# Mutational analysis of a minibinder against a YqcC family protein

The target was a YqcC family protein from Gammaproteobacteria.

Target sequence: MSTDHISALLIELEQELQHLSMWESIPPSVDALASTEPFCIDTLALNQWLQWIFIPRLRALIEGGLPLPLNCSILPIAEEFCSQQSDDCAKLLIIVTKIDQYLS

Starting binder sequence: SKEAERKAKKVKKLRKKLEKLMEKAAGEGAEEEIKEIIDEFIELAKEFKGDKEVEQLYGLFIAILVIFGFRELLLELVRKYEELQ

The predicted pose of the binder on its target:
Amino acid sequence: MSTDHISALLIELEQELQHLSMWESIPPSVDALASTEPFCIDTLALNQWLQWIFIPRLRALIEGGLPLPLNCSILPIAEEFCSQQSDDCAKLLIIVTKIDQYLS
Amino acid sequence: SKEAERKAKKVKKLRKKLEKLMEKAAGEGAEEEIKEIIDEFIELAKEFKGDKEVEQLYGLFIAILVIFGFRELLLELVRKYEELQ
């Protein structure tokens, strides 16, 4: 598969996070970013990990012409995150599902 | 183990350098300091391939370079680290 598809998915992800008001202008603290847990699950909300770590990493890999990581599994964490939100996260979950499938 | 203690000390040292970089903001000499930290981090990643704490430092480093807008240094970090994988 070409990287054009994953690039489009990253744009969709950013746009949906902005639509949900989950795209932040103020970064997380250093302590939160330095978590030793996967996805910084103990210190960051999923939208923060996506914005400040995941999206920039993948965009840098695409721009550099480097292989993307495989066996990505964001969907279970996204389902838990969305279950705690009052807003409808259905579109976010669809986008995450496509990203997981692309990176499988 | 003694190897685990040595790795922990190196991780702690680099984490503190990254924390100071965050506190310092994008000031004079920051790019030169970041290039040095990249070199130290890549050596650590070579020595302890697959280590979860080193992977967490990678995420912290990415976020710092994004926050300060060091796009070329972000590309350098990502290129060097991912080529080890």
């Amino acid at each position: 598969m070409s990287t054009d598809h994953i690039s489009a998915l990253l744009i969709e992800l950013e746009q949906e996070l902005q639509h949900l008001s989950m795209w932040e202008s103020i970064p997380p603290s250093v302590d939160a970013l330095a978590s030793t847990e996967p996805f910084c699950i103990d210190t960051l909300a999923l939208n923060q990990w996506l914005q400040w770590i995941f999206i920039p990493r993948l965009r840098a890999l695409i721009e550099g012409g480097l292989p993307l990581p495989l066996n990505c599994s964001i969907l279970p964490i996204a389902e838990e995150f969305c279950s705690q939100q009052s807003d409808d996260c259905a579109k976010l979950l669809i986008i995450v599902t496509k990203i997981d499938q692309y990176l499988s | 183990s003694k190897e685990a203690e040595r790795k922990a000390k190196k991780v702690k040292k680099l984490r503190k350098k990254l924390e100071k970089l965050m506190e310092k903001a994008a000031g004079e000499g920051a790019e030169e300091e970041i290039k040095e930290i990249i070199d130290e981090f890549i050596e650590l990643a070579k020595e302890f391939k697959g280590d979860k704490e080193v992977e967490q430092l990678y995420g912290l480093f990415i976020a710092i370079l994004v926050i300060f807008g060091f796009r070329e240094l972000l590309l350098e970090l990502v290129r060097k680290y991912e080529e080890l994988q």

All structures were computer models, and all effects on binding were predicted from them rather than measured.

## 1. V66I

Binder Val66, in helix 3, rested against target Trp52 and Pro56. It would seem that V66I left predicted affinity far lower, and the starting design remained the reference. The variant could not be placed reliably on the target. A larger side chain still branched at the β-carbon may have fitted poorly here.

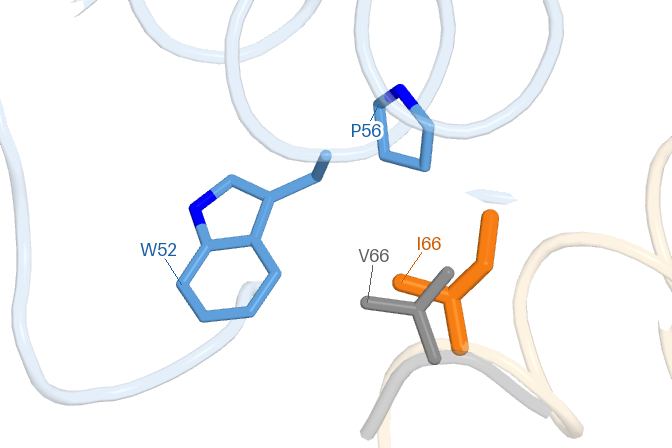
V66I beside target Trp52 and Pro56, with the old side chain in gray, the new one in orange and target residues in blue. In every panel, a dashed line is a polar contact in that particular model; the discussion ignores those that don't recur across predictions.

## 2. M22V/G59S/V78F

Binder Met22 (helix 1) lay against target Val30, Gly59 (helix 3) grazed target Ile53, and Val78 (helix 4) met target Ala60 and Leu61. Considered together, the mutations greatly worsened predicted binding and were dropped. No dependable binding mode emerged. Crowding at position 59 or 78 was plausible, but no mutation was isolated.

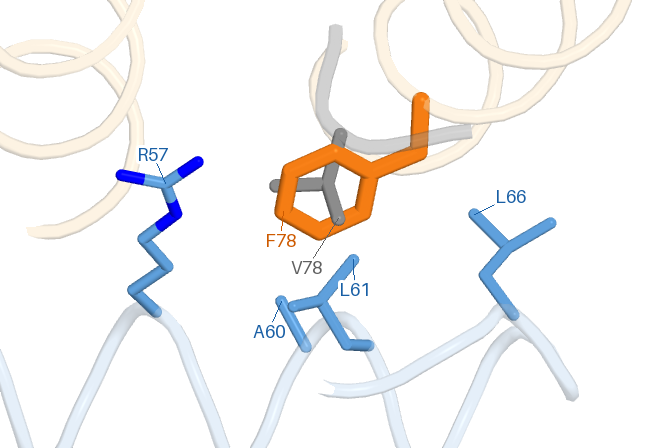
V78F with target Arg57, Ala60, Leu61 and Leu66.

## 3. E83T

Binder Glu83, near the end of helix 4, only brushed target Leu66. Upon E83T, the complex was predicted to form more readily, and this variant became the reference. Thr83 touched the same leucine just as lightly, so the contacts did not explain the gain.

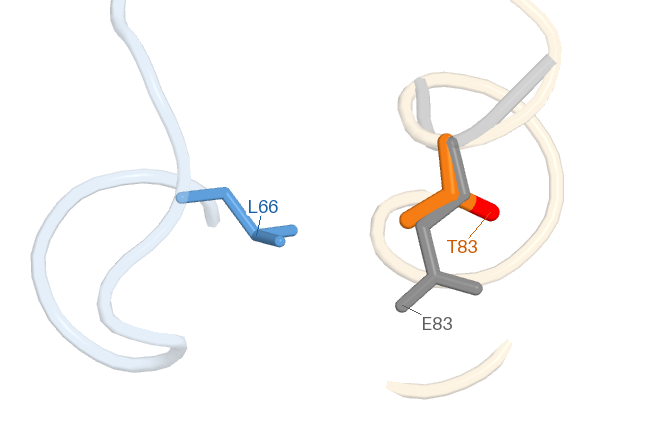
E83T near target Leu66.

## 4. L74M

Binder Leu74, in helix 4, made marginal contact with target Pro56 and Ala60. On this prediction, L74M would make binding much weaker, so the reference stood. The complex was too uncertain for contacts to be assigned. The leucine may have helped position the binder's helices, a role that flexible methionine might fill less well.

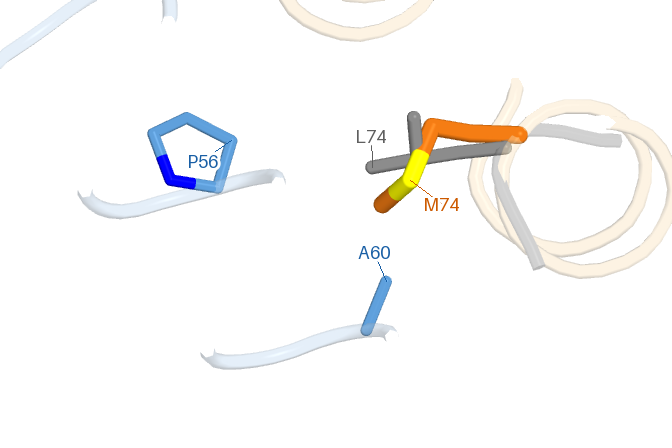
L74M with target Pro56 and Ala60.

## 5. R15P

Binder Arg15, in helix 1, hydrogen-bonded to the backbone of target Ala34. When the R15P variant was assessed, its computed binding was far stronger than that of the reference, which it replaced. Pro15 made nonpolar contact with target Ala34 in place of the hydrogen bond. Proline often distorts helices and may have altered how helix 1 met the target in this particular background.

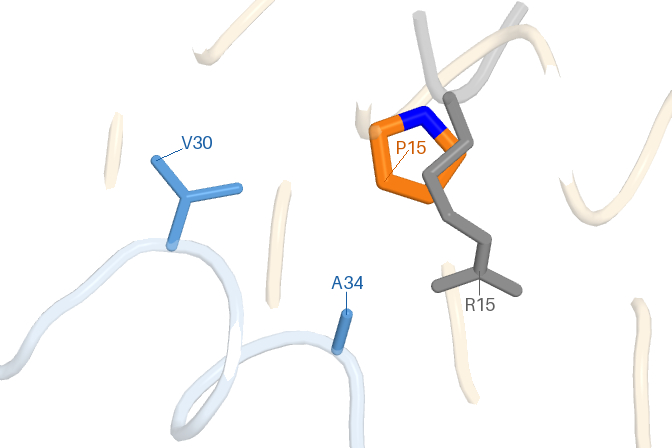
R15P with target Val30 and Ala34.

## 6. E19T

Binder Glu19, in helix 1, leaned on target Val30 and lay near the like-charged target Asp31. The change to threonine loosened the binder's predicted hold and was not kept. Thr19 still met target Val30, but binder Pro15 and Leu60 both lost contact with target Ala34. This lost packing may have outweighed any relief of charge repulsion.

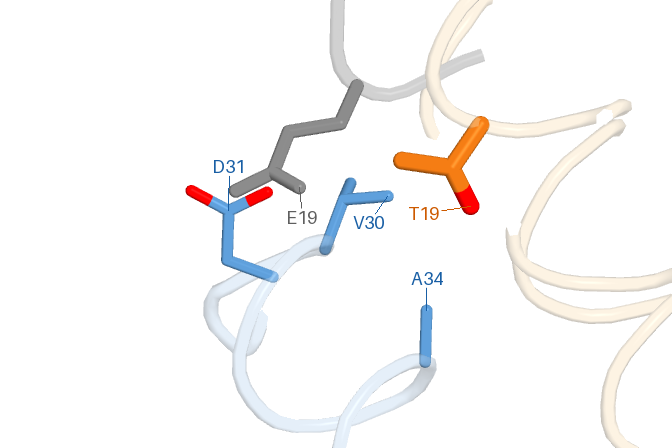
E19T with target Val30, Asp31 and Ala34.

## 7. Y58L/L60E/E82W

In binder helix 3, Tyr58 contacted target Arg57, and Leu60 covered target Val30, Leu33 and Ala34. Binder Glu82, in helix 4, formed a salt bridge with target Arg57 and touched target Leu61. The triple mutation appeared to leave predicted affinity far lower, and the reference was unchanged.

No credible arrangement of the complex was found. Placing a charge on a hydrophobic patch and removing a salt bridge were both likely costs, although the three mutations could not be separated.

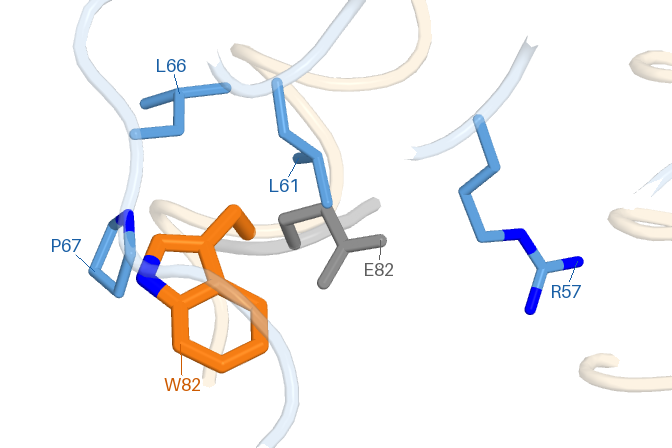
E82W with target Arg57, Leu61, Leu66 and Pro67.

## 8. I64V/V66E

In binder helix 3, Ile64 skimmed target Val30, while Val66 sat against target Trp52 and Pro56. Taken as a pair, I64V/V66E improved predicted binding and became the reference.

Val64 had no persistent target contact, and binder Met22 lost its packing against target Val30, but Glu66 kept both of the old valine's partners. Unlike isoleucine, glutamate is unbranched at the β-carbon, so its methylenes may have lain against the rings with the charge facing solvent. Neither mutation could be credited alone.

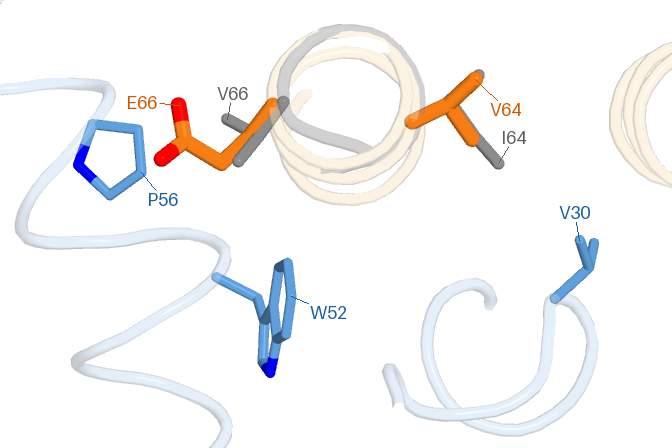
I64V/V66E with target Val30, Trp52 and Pro56.

## 9. E19F/G59L

Binder Glu19 still contacted target Val30 near target Asp31, and binder Gly59 scarcely reached target Ile53. Upon E19F/G59L, the modelled complex formed far less readily, and the pair was discarded.

Phe19 met target Val30, Leu59 met target Ile53, and binder Arg79 gained contact with target Leu66. However, binder Leu60 parted from target Val30, binder Ile62 parted from target Ile53, and the salt bridge from binder Arg71 to target Glu63 disappeared. The added bulk may have made local contacts at the price of shifting the wider interface.

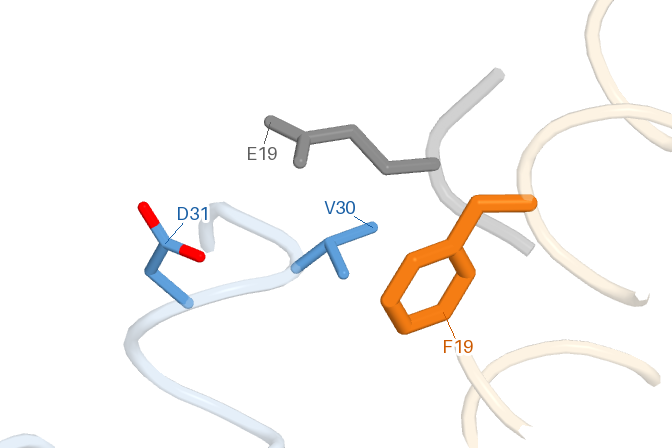
E19F with target Val30 and Asp31.

## 10. I37L/Q56A/I67V

Binder Ile37, in helix 2, had no stable target contact. In helix 3, Gln56 touched target Thr36 and hydrogen-bonded to the backbone of target Ser35 and Glu37, while Ile67 lay against target Pro27 and Trp52. By this prediction, I37L/Q56A/I67V would make binding stronger, and all three were carried forward.

Leu37 stayed off the interface, Ala56 kept the packing without the hydrogen bonds, and Val67 kept both partners. Binder Ile62 gained contact with target Pro56, and binder Glu19 no longer lay near target Asp31. Binder Tyr58 and Leu75 lost their packing against target Arg57 and Ala60, respectively. Smaller side chains may have let helix 3 settle more favorably, though the individual contributions were unresolved.

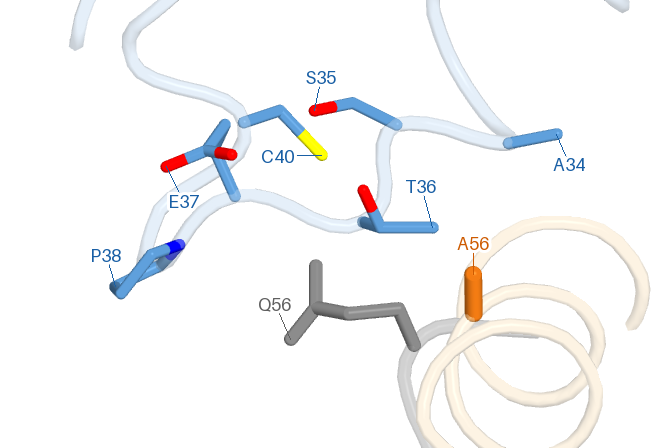
Q56A with the target segment around Ser35, Thr36 and Glu37.

## 11. A63G

Binder Ala63, in helix 3, nestled against target Leu33 and Trp52. For the A63G variant, predicted binding was on par with that of the reference, which was retained. Gly63 only grazed those residues, suggesting that the methyl group contributed little on balance.

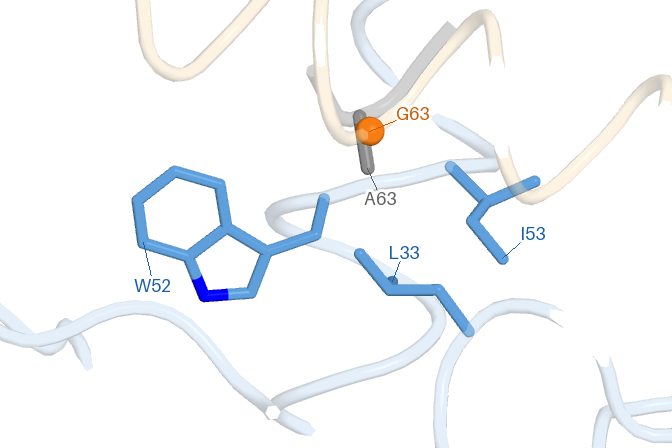
A63G with target Leu33, Trp52 and Ile53.

## 12. M22A/G59L

Binder Met22 now lightly touched target Pro27 and Val30, as binder Gly59 did target Leu33 and Ile53. The change was M22A/G59L, and its predicted effect was a much looser hold, so the reference stood.

Ala22 made no lasting target contact. Leu59 pressed against target Ile53, which binder Ile62 again lost, and binder Glu66 lost target Trp52. The recurrence suggested that leucine at position 59 displaced its neighbors, although M22A may also have contributed.

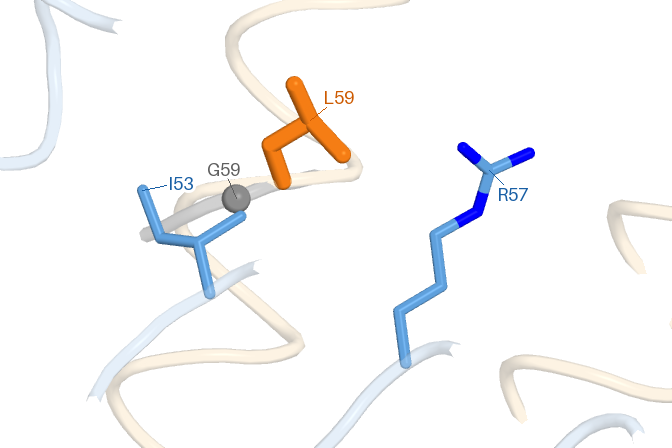
G59L with target Ile53 and Arg57.

## 13. A63Y/L74F

Binder Ala63 contacted target Leu33 and Trp52, and binder Leu74 now rested on target Pro56. A63Y/L74F seemed to leave computed affinity far lower and was rejected. The binder had no well-defined position on the target. Either aromatic ring may have been hard to accommodate, and L74M had already shown position 74 to be sensitive.

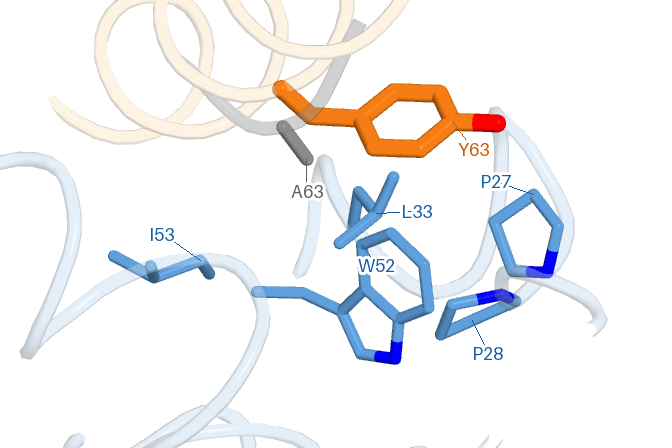
A63Y with target Pro27, Pro28, Leu33, Trp52 and Ile53.

## 14. E53K

Binder Glu53, early in helix 3, made glancing contact with target Thr36. Considered against the reference, E53K worsened predicted binding and was not adopted. Lys53 made the same faint contact, leaving the loss without a clear structural explanation.

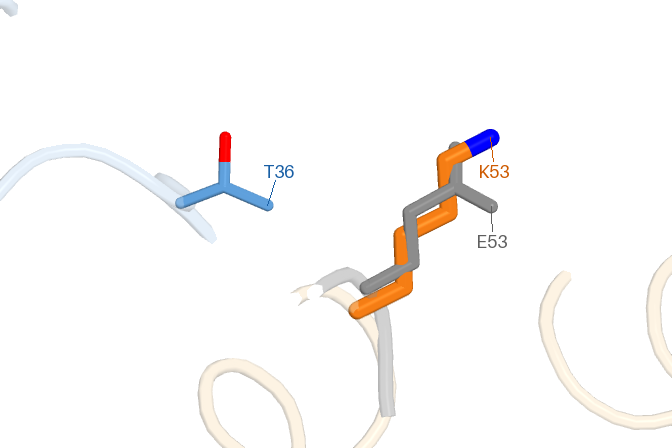
E53K near target Thr36.

## 15. Y58H/V67R/R79I

Binder Tyr58 brushed target Arg57, Val67 met target Pro27 and Trp52, and Arg79 (helix 4) lay against target Leu66. Upon Y58H/V67R/R79I, the complex was predicted to form about as readily, and the reference was kept.

His58 had no consistent target contact, Arg67 retained both partners, and Ile79 reached target Gly64 as well as Leu66. Binder Met22 and Leu75 gained packing against target Pro27 and Ala60, respectively. Arginine's aliphatic stem may have been interchangeable with a hydrophobic side chain at positions 67 and 79, although opposing effects could have cancelled.

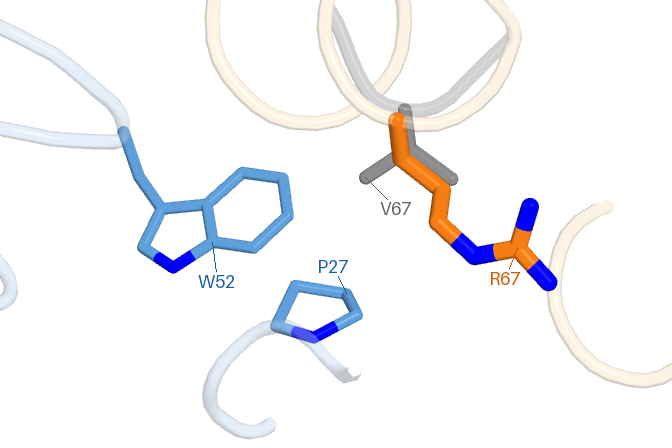
V67R with target Pro27 and Trp52.

## 16. P15R

Binder Pro15 by now only skimmed target Val30, and P15R restored the starting residue. On this prediction, the reversion would make binding little different, so proline stayed. Arg15 lay against target Asp31 and formed a salt bridge with it, while binder Met22 gained packing against target Pro27. These contacts may have compensated for removing proline, whose earlier advantage apparently depended on the surrounding sequence.

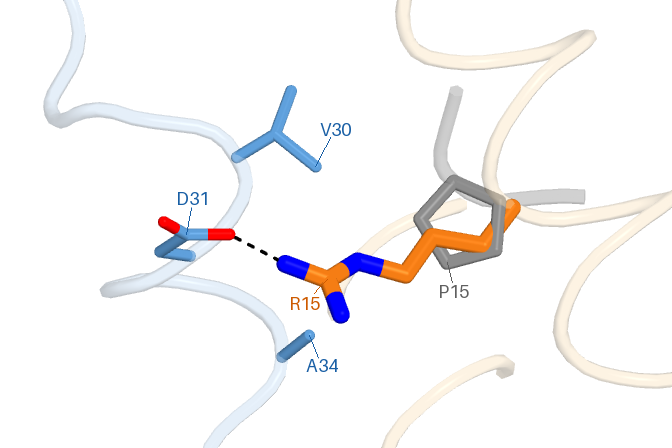
P15R with target Val30, Asp31 and Ala34.

## 17. E19F/M22A

Binder Glu19 rested on target Val30, and binder Met22 grazed target Pro27 and Val30. The E19F/M22A variant showed far weaker predicted binding than the reference and was set aside.

Phe19 kept the contact with target Val30, Ala22 had no steady partner, and binder Leu75 regained target Ala60. These small shifts did not explain so large a loss. Every pairing of E19F, M22A and G59L had now fared poorly, so no single one accounted for all three results.

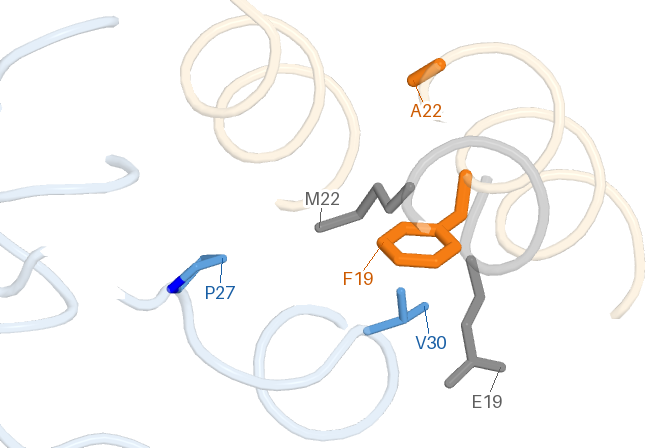
E19F/M22A with target Pro27 and Val30.

## 18. I62K

Binder Ile62, in helix 3, was seated against target Ile53, Pro56 and Arg57. The change to lysine made the predicted hold far looser and was not kept. No trustworthy model of the complex resulted. Lysine probably disrupted hydrophobic packing while bringing a positive charge close to target Arg57.

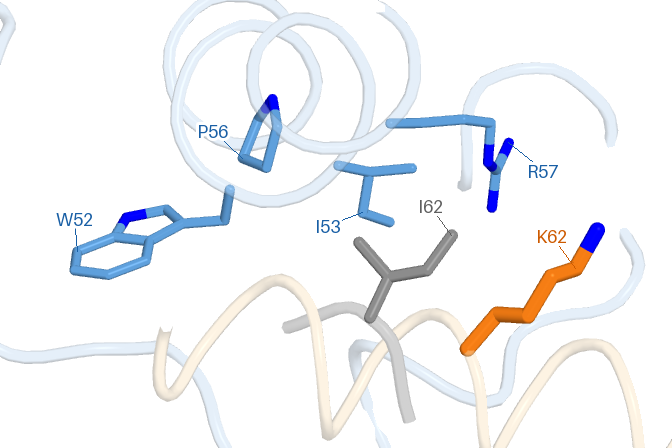
I62K with target Trp52, Ile53, Pro56 and Arg57.

## Final design and target preferences

The best design was variant 10, which carried R15P/I37L/Q56A/I64V/V66E/I67V/E83T. Its interface was modelled with confidence, and its predicted binding was far better than that of the start.

Final sequence: SKEAERKAKKVKKLPKKLEKLMEKAAGEGAEEEIKELIDEFIELAKEFKGDKEVEALYGLFIAVLEVFGFRELLLELVRKYETLQ

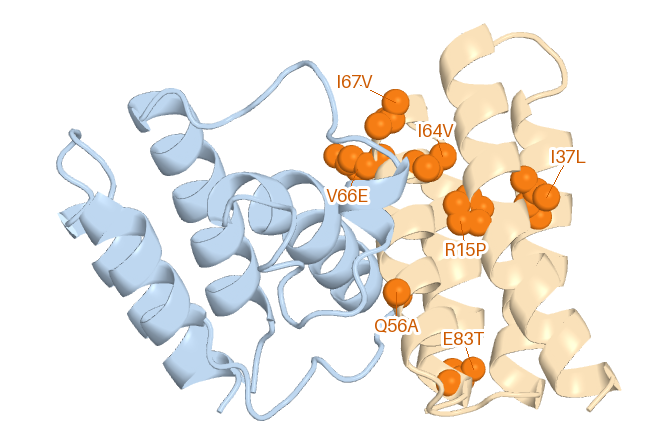
The final complex, with the target in pale blue, the binder in pale orange and side chains that differ from the start as orange spheres.

The predictions favored a closely fitted, largely nonpolar interface carried by binder helices 3 and 4. In helix 3, this meant aliphatic side chains: Leu60 on target Val30, Leu33 and Ala34, and Ile62 on target Ile53, Pro56 and Arg57. Helix 4 placed Leu74 on target Pro56 and Val78 on target Ala60 and Leu61. Salt bridges flanked this packing, from binder Arg71 to target Glu63 and from binder Glu82 to target Arg57.

Around target Trp52 and Ile53, the favored binders had glycine at position 59 and alanine or glycine at 63. Long charged side chains were accommodated at binder positions 66 (glutamate) and 67 (arginine), as was alanine at 56, though each was tested only alongside other mutations. In helix 1, the predictions favored keeping Glu19 and Met22, while position 15 ultimately accepted proline or arginine.

The single mutations to avoid, on these predictions, were I62K, V66I and L74M and, less severely, E19T and E53K. Combinations that enlarged binder position 59, 63 or 78, or that charged position 60 while removing Glu82, were also strongly disfavored.